# Tuning a minibinder against a YdaT domain protein

The starting design was a 76-residue minibinder with two helices joined by a short loop. Both helices lay against a largely helical surface of the target, a bacterial toxin YdaT domain-containing protein.

Target sequence: MINRNQPDPADKHDQIRAAVRAWSASLDNQDVVAGIIVEEWERQGGAGLDFPDDLSRKRQKLFRWLDSDTGYARENIRQLTPAILAVLPMEFRGRLIGQDCFMTRFAAMEKEISEAKQAVMLNAPKHQLVKEVREGIEHLLNMLPGDAVVQVLSGIAAIAPGVM

Starting binder: SLEEEYRRFAKEMRSKVFQTADNISETLYEYEKSPDNSKELLQEIIDGLDLMVSEIIYFLIETAKYIKELREQARQ

Every structure and effect on binding described here came from computation, with nothing measured at the bench.

The middle of the binder covered a hydrophobic patch that included target Ile113, Val133, Ile137, Leu140, Leu141 and Leu144. Its loop hydrogen bonded to target Lys126, and the far end of its second helix reached target Leu153 and Met164. Each step was built on the current lead, the best design up to that point, and compared with it.

## The two helical faces

Step 1 changed leucine 49 to methionine in the second helix, where the leucine rested on target Ile113. In silico, the variant tied with the starting design, which remained the current lead. Methionine kept that contact and also reached target Ala116 and Val133, while binder Arg71 lost touch with target Met164. The site seemed to accept either hydrophobic side chain, and touching more residues brought no advantage.

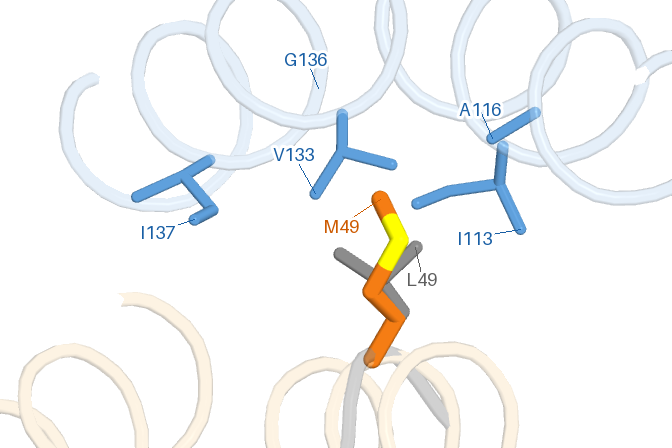
Leucine 49 to methionine near target Ile113, Ala116 and Val133, with the old binder overlaid on the new pose, the old side chain gray, the new one orange and target residues blue. Only one of the repeated predictions is pictured each time, with dashes for its possible hydrogen bonds; the description keeps to bonds found in a majority of the models.

Step 2 combined leucine 28 to phenylalanine with aspartate 50 to asparagine. Leu28, in the first helix, sat against target Val130, Val133 and Arg134, and Asp50, in the second, formed a salt bridge with target Lys117. The pair underperformed the current lead in silico and was dropped. No reliable pose emerged, so the new contacts were unknown. The ring may have crowded its site, the neutral amide may have given up a useful charge attraction, or both.

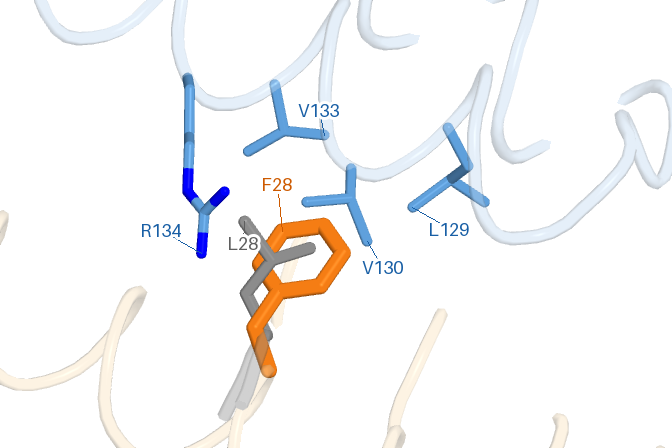
Leucine 28 to phenylalanine, overlaid on the earlier pose beside target Val130, Val133 and Arg134.

Step 3 changed alanine 64 to serine, at a second-helix position with no consistent target contact. The computed outcome was essentially unchanged, so alanine stayed. Serine found no partner either, which probably explained the tie. Nearby, target Met164 exchanged its contact with binder Arg71 for one with Ala74.

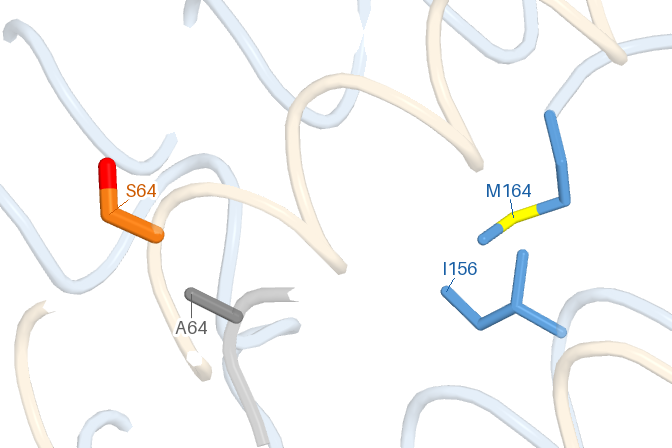
Alanine 64 to serine, shown with target Ile156 and Met164.

Step 4 took glutamate 32 to phenylalanine in the first helix and phenylalanine 59 to tyrosine in the second. Glu32 had touched target Val130, and Phe59 lay on target Leu144 and Pro145. This variant matched the current lead in silico and was not kept. Both new rings preserved those contacts, Phe32 added target Lys126, and binder Tyr31 gained a hydrogen bond to target Asn123. Such additions at the rim, where water competes for polar groups, may have been worth little.

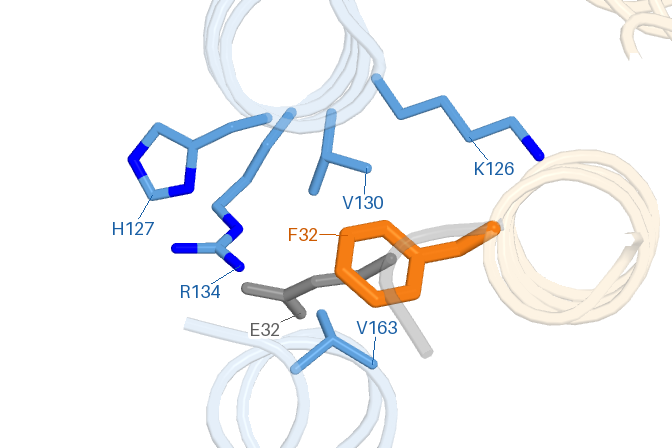
Glutamate 32 to phenylalanine, with target Lys126, His127, Val130 and Arg134.

Step 5 paired leucine 28 to tryptophan with isoleucine 56 to proline. Leu28 occupied its site by target Val130, Val133 and Arg134, while Ile56, midway along the second helix, met target Leu140 and Leu144. In silico the combination underperformed, and it was discarded. The binder could not be placed with confidence. Proline lacks the backbone NH that a helix needs for hydrogen bonding, and tryptophan is much bulkier than leucine, so either could have been responsible.

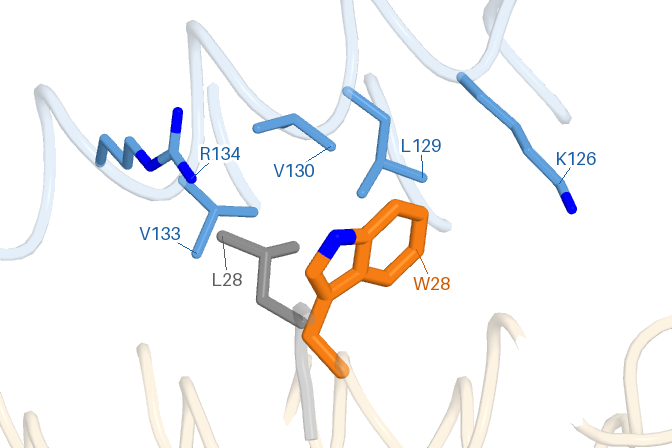
Leucine 28 to tryptophan, superimposed on the earlier pose near target Leu129, Val130, Val133 and Arg134.

## The loop and the end of the second helix

Step 6 changed asparagine 37 to serine and isoleucine 67 to leucine. Asn37, in the loop, only grazed target Asn123 and Lys126, whereas Ile67, late in the second helix, contacted target Leu153 and Met164. The result was level with the current lead in silico, and neither change was retained. Ser37 still brushed target Lys126, and Leu67 held target Leu153 but not Met164. Both swaps preserved the chemical character of their positions, a likely reason they were tolerated.

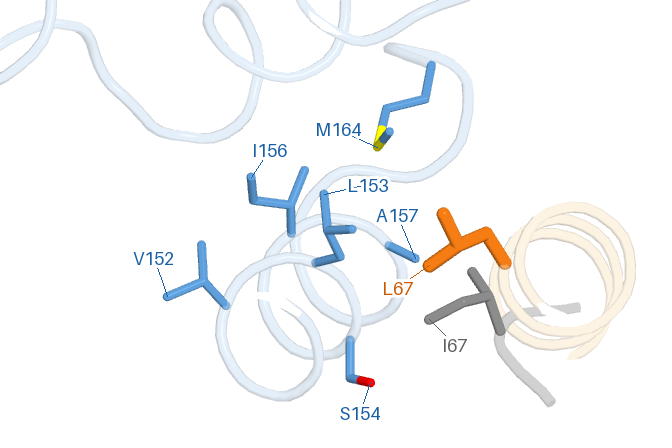
Isoleucine 67 to leucine, with target Leu153, Ile156, Ala157 and Met164.

Step 7 combined leucine 28 to tryptophan with isoleucine 67 to glutamate, replacing the side chains that lay on the target's Val130 patch and on its Leu153 and Met164, respectively. The variant underperformed by a wide margin in silico and was set aside. It had no trustworthy pose. A charge against a hydrophobic surface may have compounded crowding at position 28, although the two effects could not be separated.

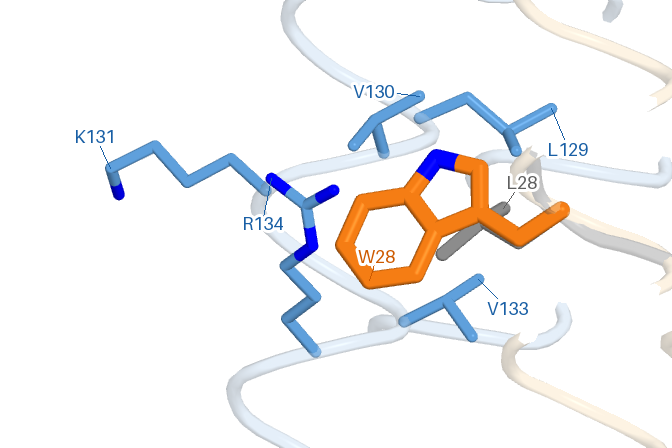
Leucine 28 to tryptophan, placed on the earlier pose with target Val130, Lys131, Val133 and Arg134.

Step 8 changed asparagine 37 to isoleucine, at the loop position that skimmed target Asn123 and Lys126. It made no appreciable difference in silico, and the current lead stood. Isoleucine only brushed target Asn123. Binder Asp36 lost its backbone hydrogen bond to target Lys126, and binder Arg71 left target Met164, suggesting that neither contact was essential.

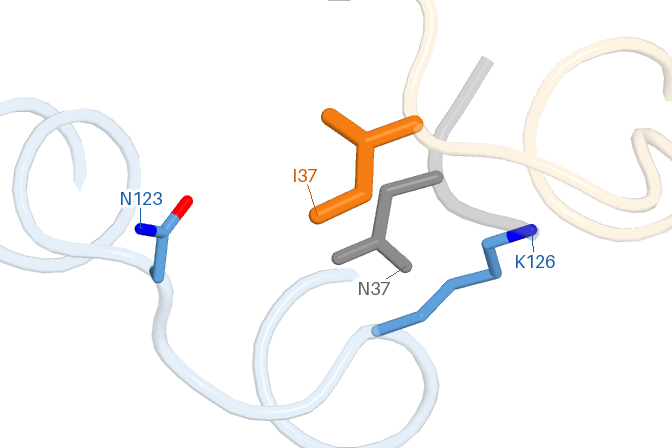
Asparagine 37 to isoleucine beside target Asn123 and Lys126.

Step 9 tried asparagine 37 to threonine at the same lightly engaged position. The computed result was another tie, so asparagine remained. Threonine made no lasting target contact, while binder Glu3 picked up target Ser154 and binder Arg71 again lost target Met164. With serine, isoleucine and threonine all tolerated, the side chain at 37 appeared to contribute little.

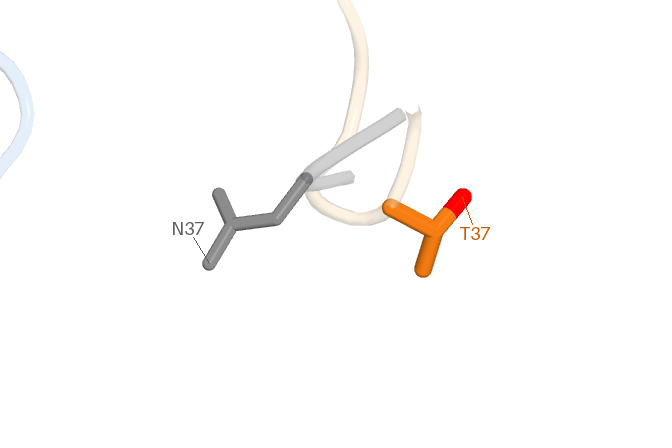
Asparagine 37 to threonine, with the old binder overlaid on the new pose and no target residue near enough to draw.

## The central patch and its borders

Step 10 changed tyrosine 29 to aspartate and isoleucine 56 to valine. Tyr29, in the first helix, had no stable target contact, and Ile56 sat on target Leu140 and Leu144. This variant outperformed the starting design in silico and became the current lead, carrying both changes forward. Asp29 formed a salt bridge with target Arg134, Val56 kept both leucine contacts, and binder Leu60 now reached target Met143. The new charge pair was a plausible cause, but the smaller valine may also have let the helix settle, and neither change was tested alone.

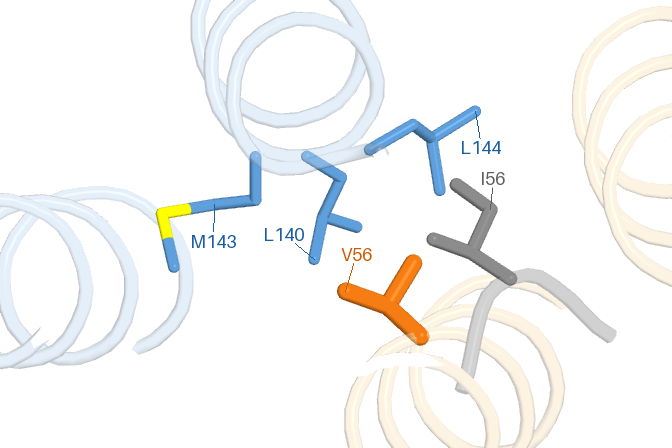
Isoleucine 56 to valine, with target Leu140, Met143 and Leu144.

Step 11 changed glutamate 32 to tryptophan and aspartate 36 to tryptophan. In the current lead, Glu32 touched target Val130 and formed a salt bridge with target Arg134, while Asp36, in the loop, hydrogen bonded through its backbone to target Lys126. The variant came out even in silico and was not adopted. Trp32 lay against target Lys126 and His127 instead, and Trp36 merely grazed that lysine. Binder Leu28 lost target Arg134, and binder Tyr66 traded contact with target Leu153 for a hydrogen bond to Ser154. The new contacts may simply have offset the lost ones.

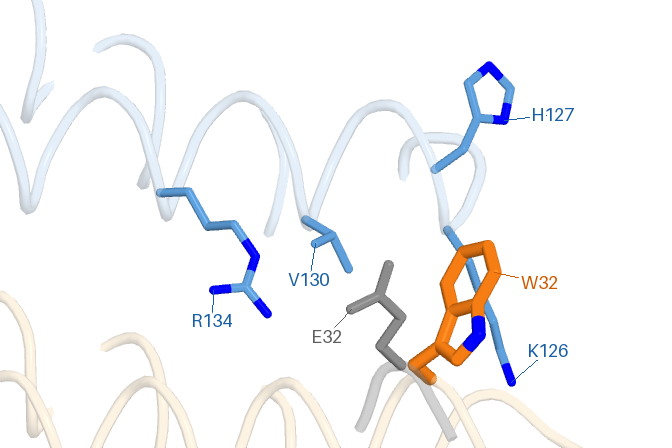
Glutamate 32 to tryptophan among target Lys126, His127, Val130 and Arg134.

Step 12 made two first-helix changes, arginine 7 to leucine and phenylalanine 18 to glutamine. Arg7 had contacted target Val150 and hydrogen bonded to Ser154, and Phe18 had covered target Leu141 and Leu144. In silico the pair was on a par with the current lead, which stayed in place. Leu7 kept only target Val150, and Gln18 scarcely reached target Leu141. Binder Tyr66 and Leu70 also left target Leu153. Gains elsewhere may have compensated, as binder Arg14, Ala21 and Tyr66 engaged target Asp147, Leu141 and Ser154, respectively.

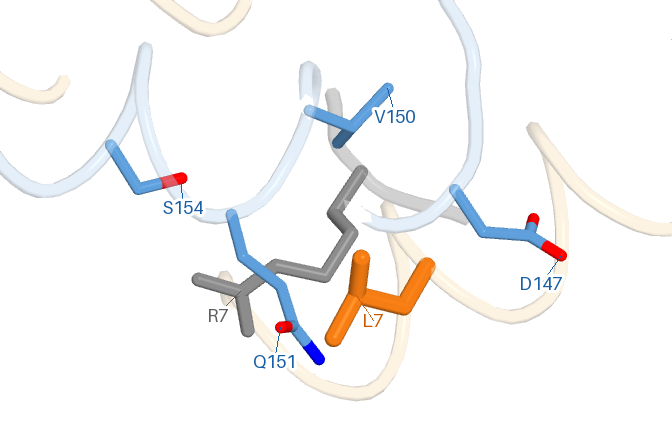
Arginine 7 to leucine, with target Asp147, Val150, Gln151 and Ser154.

## Along the second helix

Step 13 changed arginine 71 to isoleucine near the binder's C terminus, where the arginine by now only brushed target Gly94 and Met164. The computed outcome hardly moved, and the change was left behind. Ile71 had no regular partner, and binder Tyr66 and Leu70 lost contact with target Leu153. A hydrophobic side chain apparently had little to settle against here.

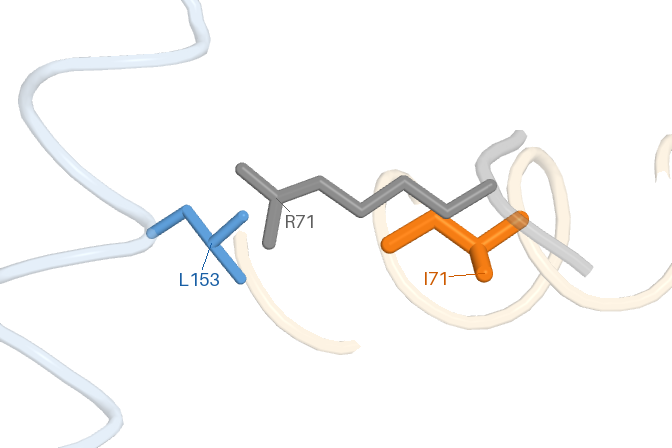
Arginine 71 to isoleucine near target Leu153, with the old binder superimposed on the new pose.

Step 14 changed valine 53 to tyrosine in the middle of the interface, where valine touched target Ile113 and Leu140. The variant outperformed the current lead by a large margin in silico and replaced it. Tyrosine kept target Leu140, exchanged Ile113 for Met109 and Glu110, and hydrogen bonded to that glutamate. Binder Leu70 lost target Leu153. Because the change was made alone, the gain belonged to it. The ring probably covered surface that valine was too short to reach, while placing its hydroxyl by a polar partner.

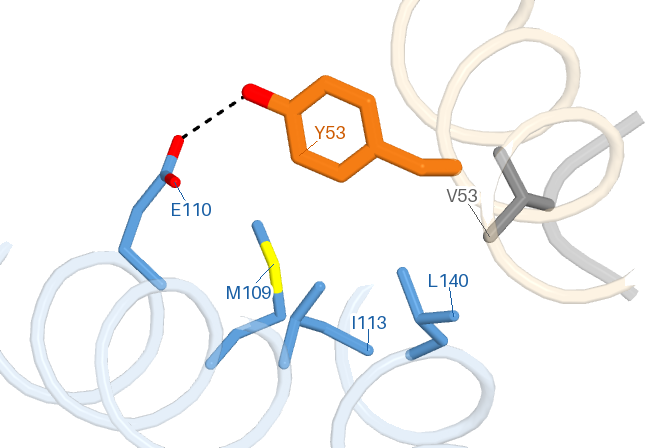
Valine 53 to tyrosine, with target Met109, Glu110, Ile113 and Leu140.

Step 15 combined isoleucine 46 to leucine with arginine 71 to glutamate. Ile46 lay on target Lys117, Val120 and Met121, and Arg71 no longer had a consistent contact. In silico the pair outperformed the current lead, so both changes were carried forward. Leu46 kept target Lys117 and Met121 but lost Val120, and Glu71 formed a salt bridge with target Arg95. Since merely removing the arginine had done little in step 13, the new charge pair was a reasonable explanation, though a better fit by leucine could not be excluded.

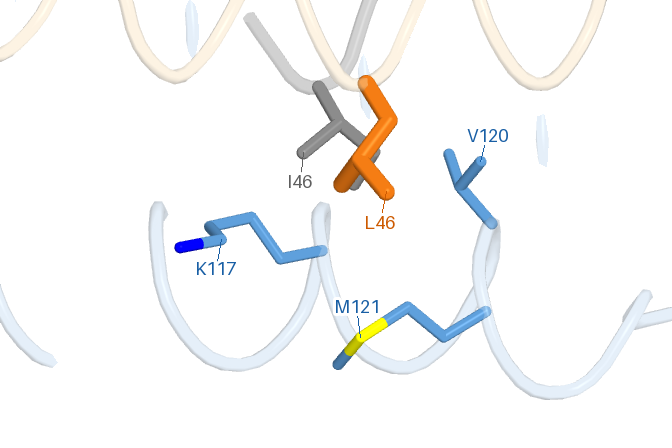
Isoleucine 46 to leucine beside target Lys117, Val120 and Met121.

Step 16 changed leucine 60 to tyrosine, where leucine rested on target Met143 and Pro145. This variant underperformed heavily in silico and was rejected. Tyrosine kept both contacts, added target Phe102 and Leu144, and hydrogen bonded to the backbone of target Met143. However, the pose shifted: binder Ala21 and Leu49 gained target Leu141 and Lys117, respectively, while binder Tyr53 came off target Leu140. Making room for the ring may have disturbed the central packing by more than the added contacts could repay.

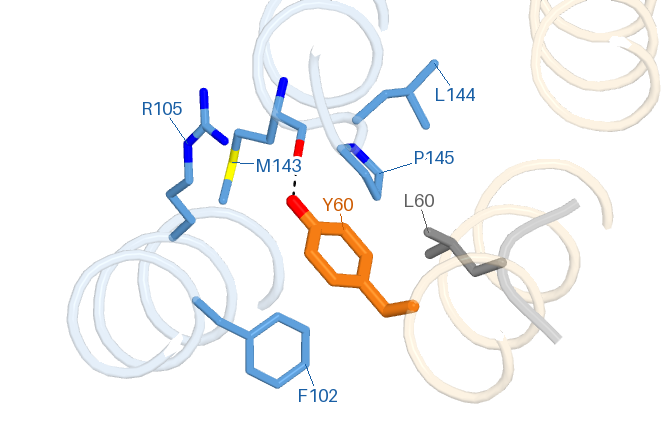
Leucine 60 to tyrosine, with target Phe102, Met143, Leu144 and Pro145.

## The interface as a whole

The best design was the one from step 15, which far outperformed the start in silico. It carried Asp29, Leu46, Tyr53, Val56 and Glu71.

Final binder: SLEEEYRRFAKEMRSKVFQTADNISETLDEYEKSPDNSKELLQEILDGLDLMYSEVIYFLIETAKYIKELEEQARQ

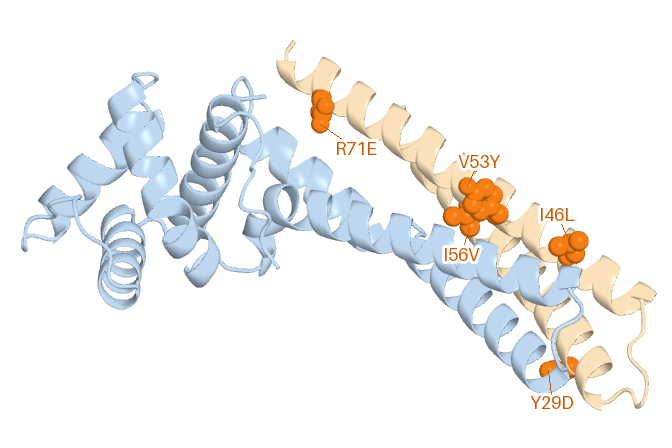
The whole final complex, with the target pale blue, the binder pale orange and side chains that differ from the start as orange spheres.

The predictions favored a hydrophobic binder face, with Ile24, Leu28, Leu49, Met52, Val56, Phe59 and Leu60 covering the target from Val130 to Pro145. The clearest preference was for tyrosine at binder position 53, bridging target Leu140 and Glu110. Acidic residues at binder positions 29 and 71, facing target Arg134 and Arg95, also appeared favorable, although each arrived with a conservative hydrophobic change. Binder positions 32 and 37 tolerated varied side chains without benefit.

The predictions argued against tyrosine at binder position 60 and, less certainly because those changes came in pairs, against aromatics at 28, loss of the charge at 50, proline at 56 and a charge at 67. Overall, they favored aliphatic side chains where the fit already seemed snug, opposite charges at the edges, and extra bulk only where it left the pose undisturbed.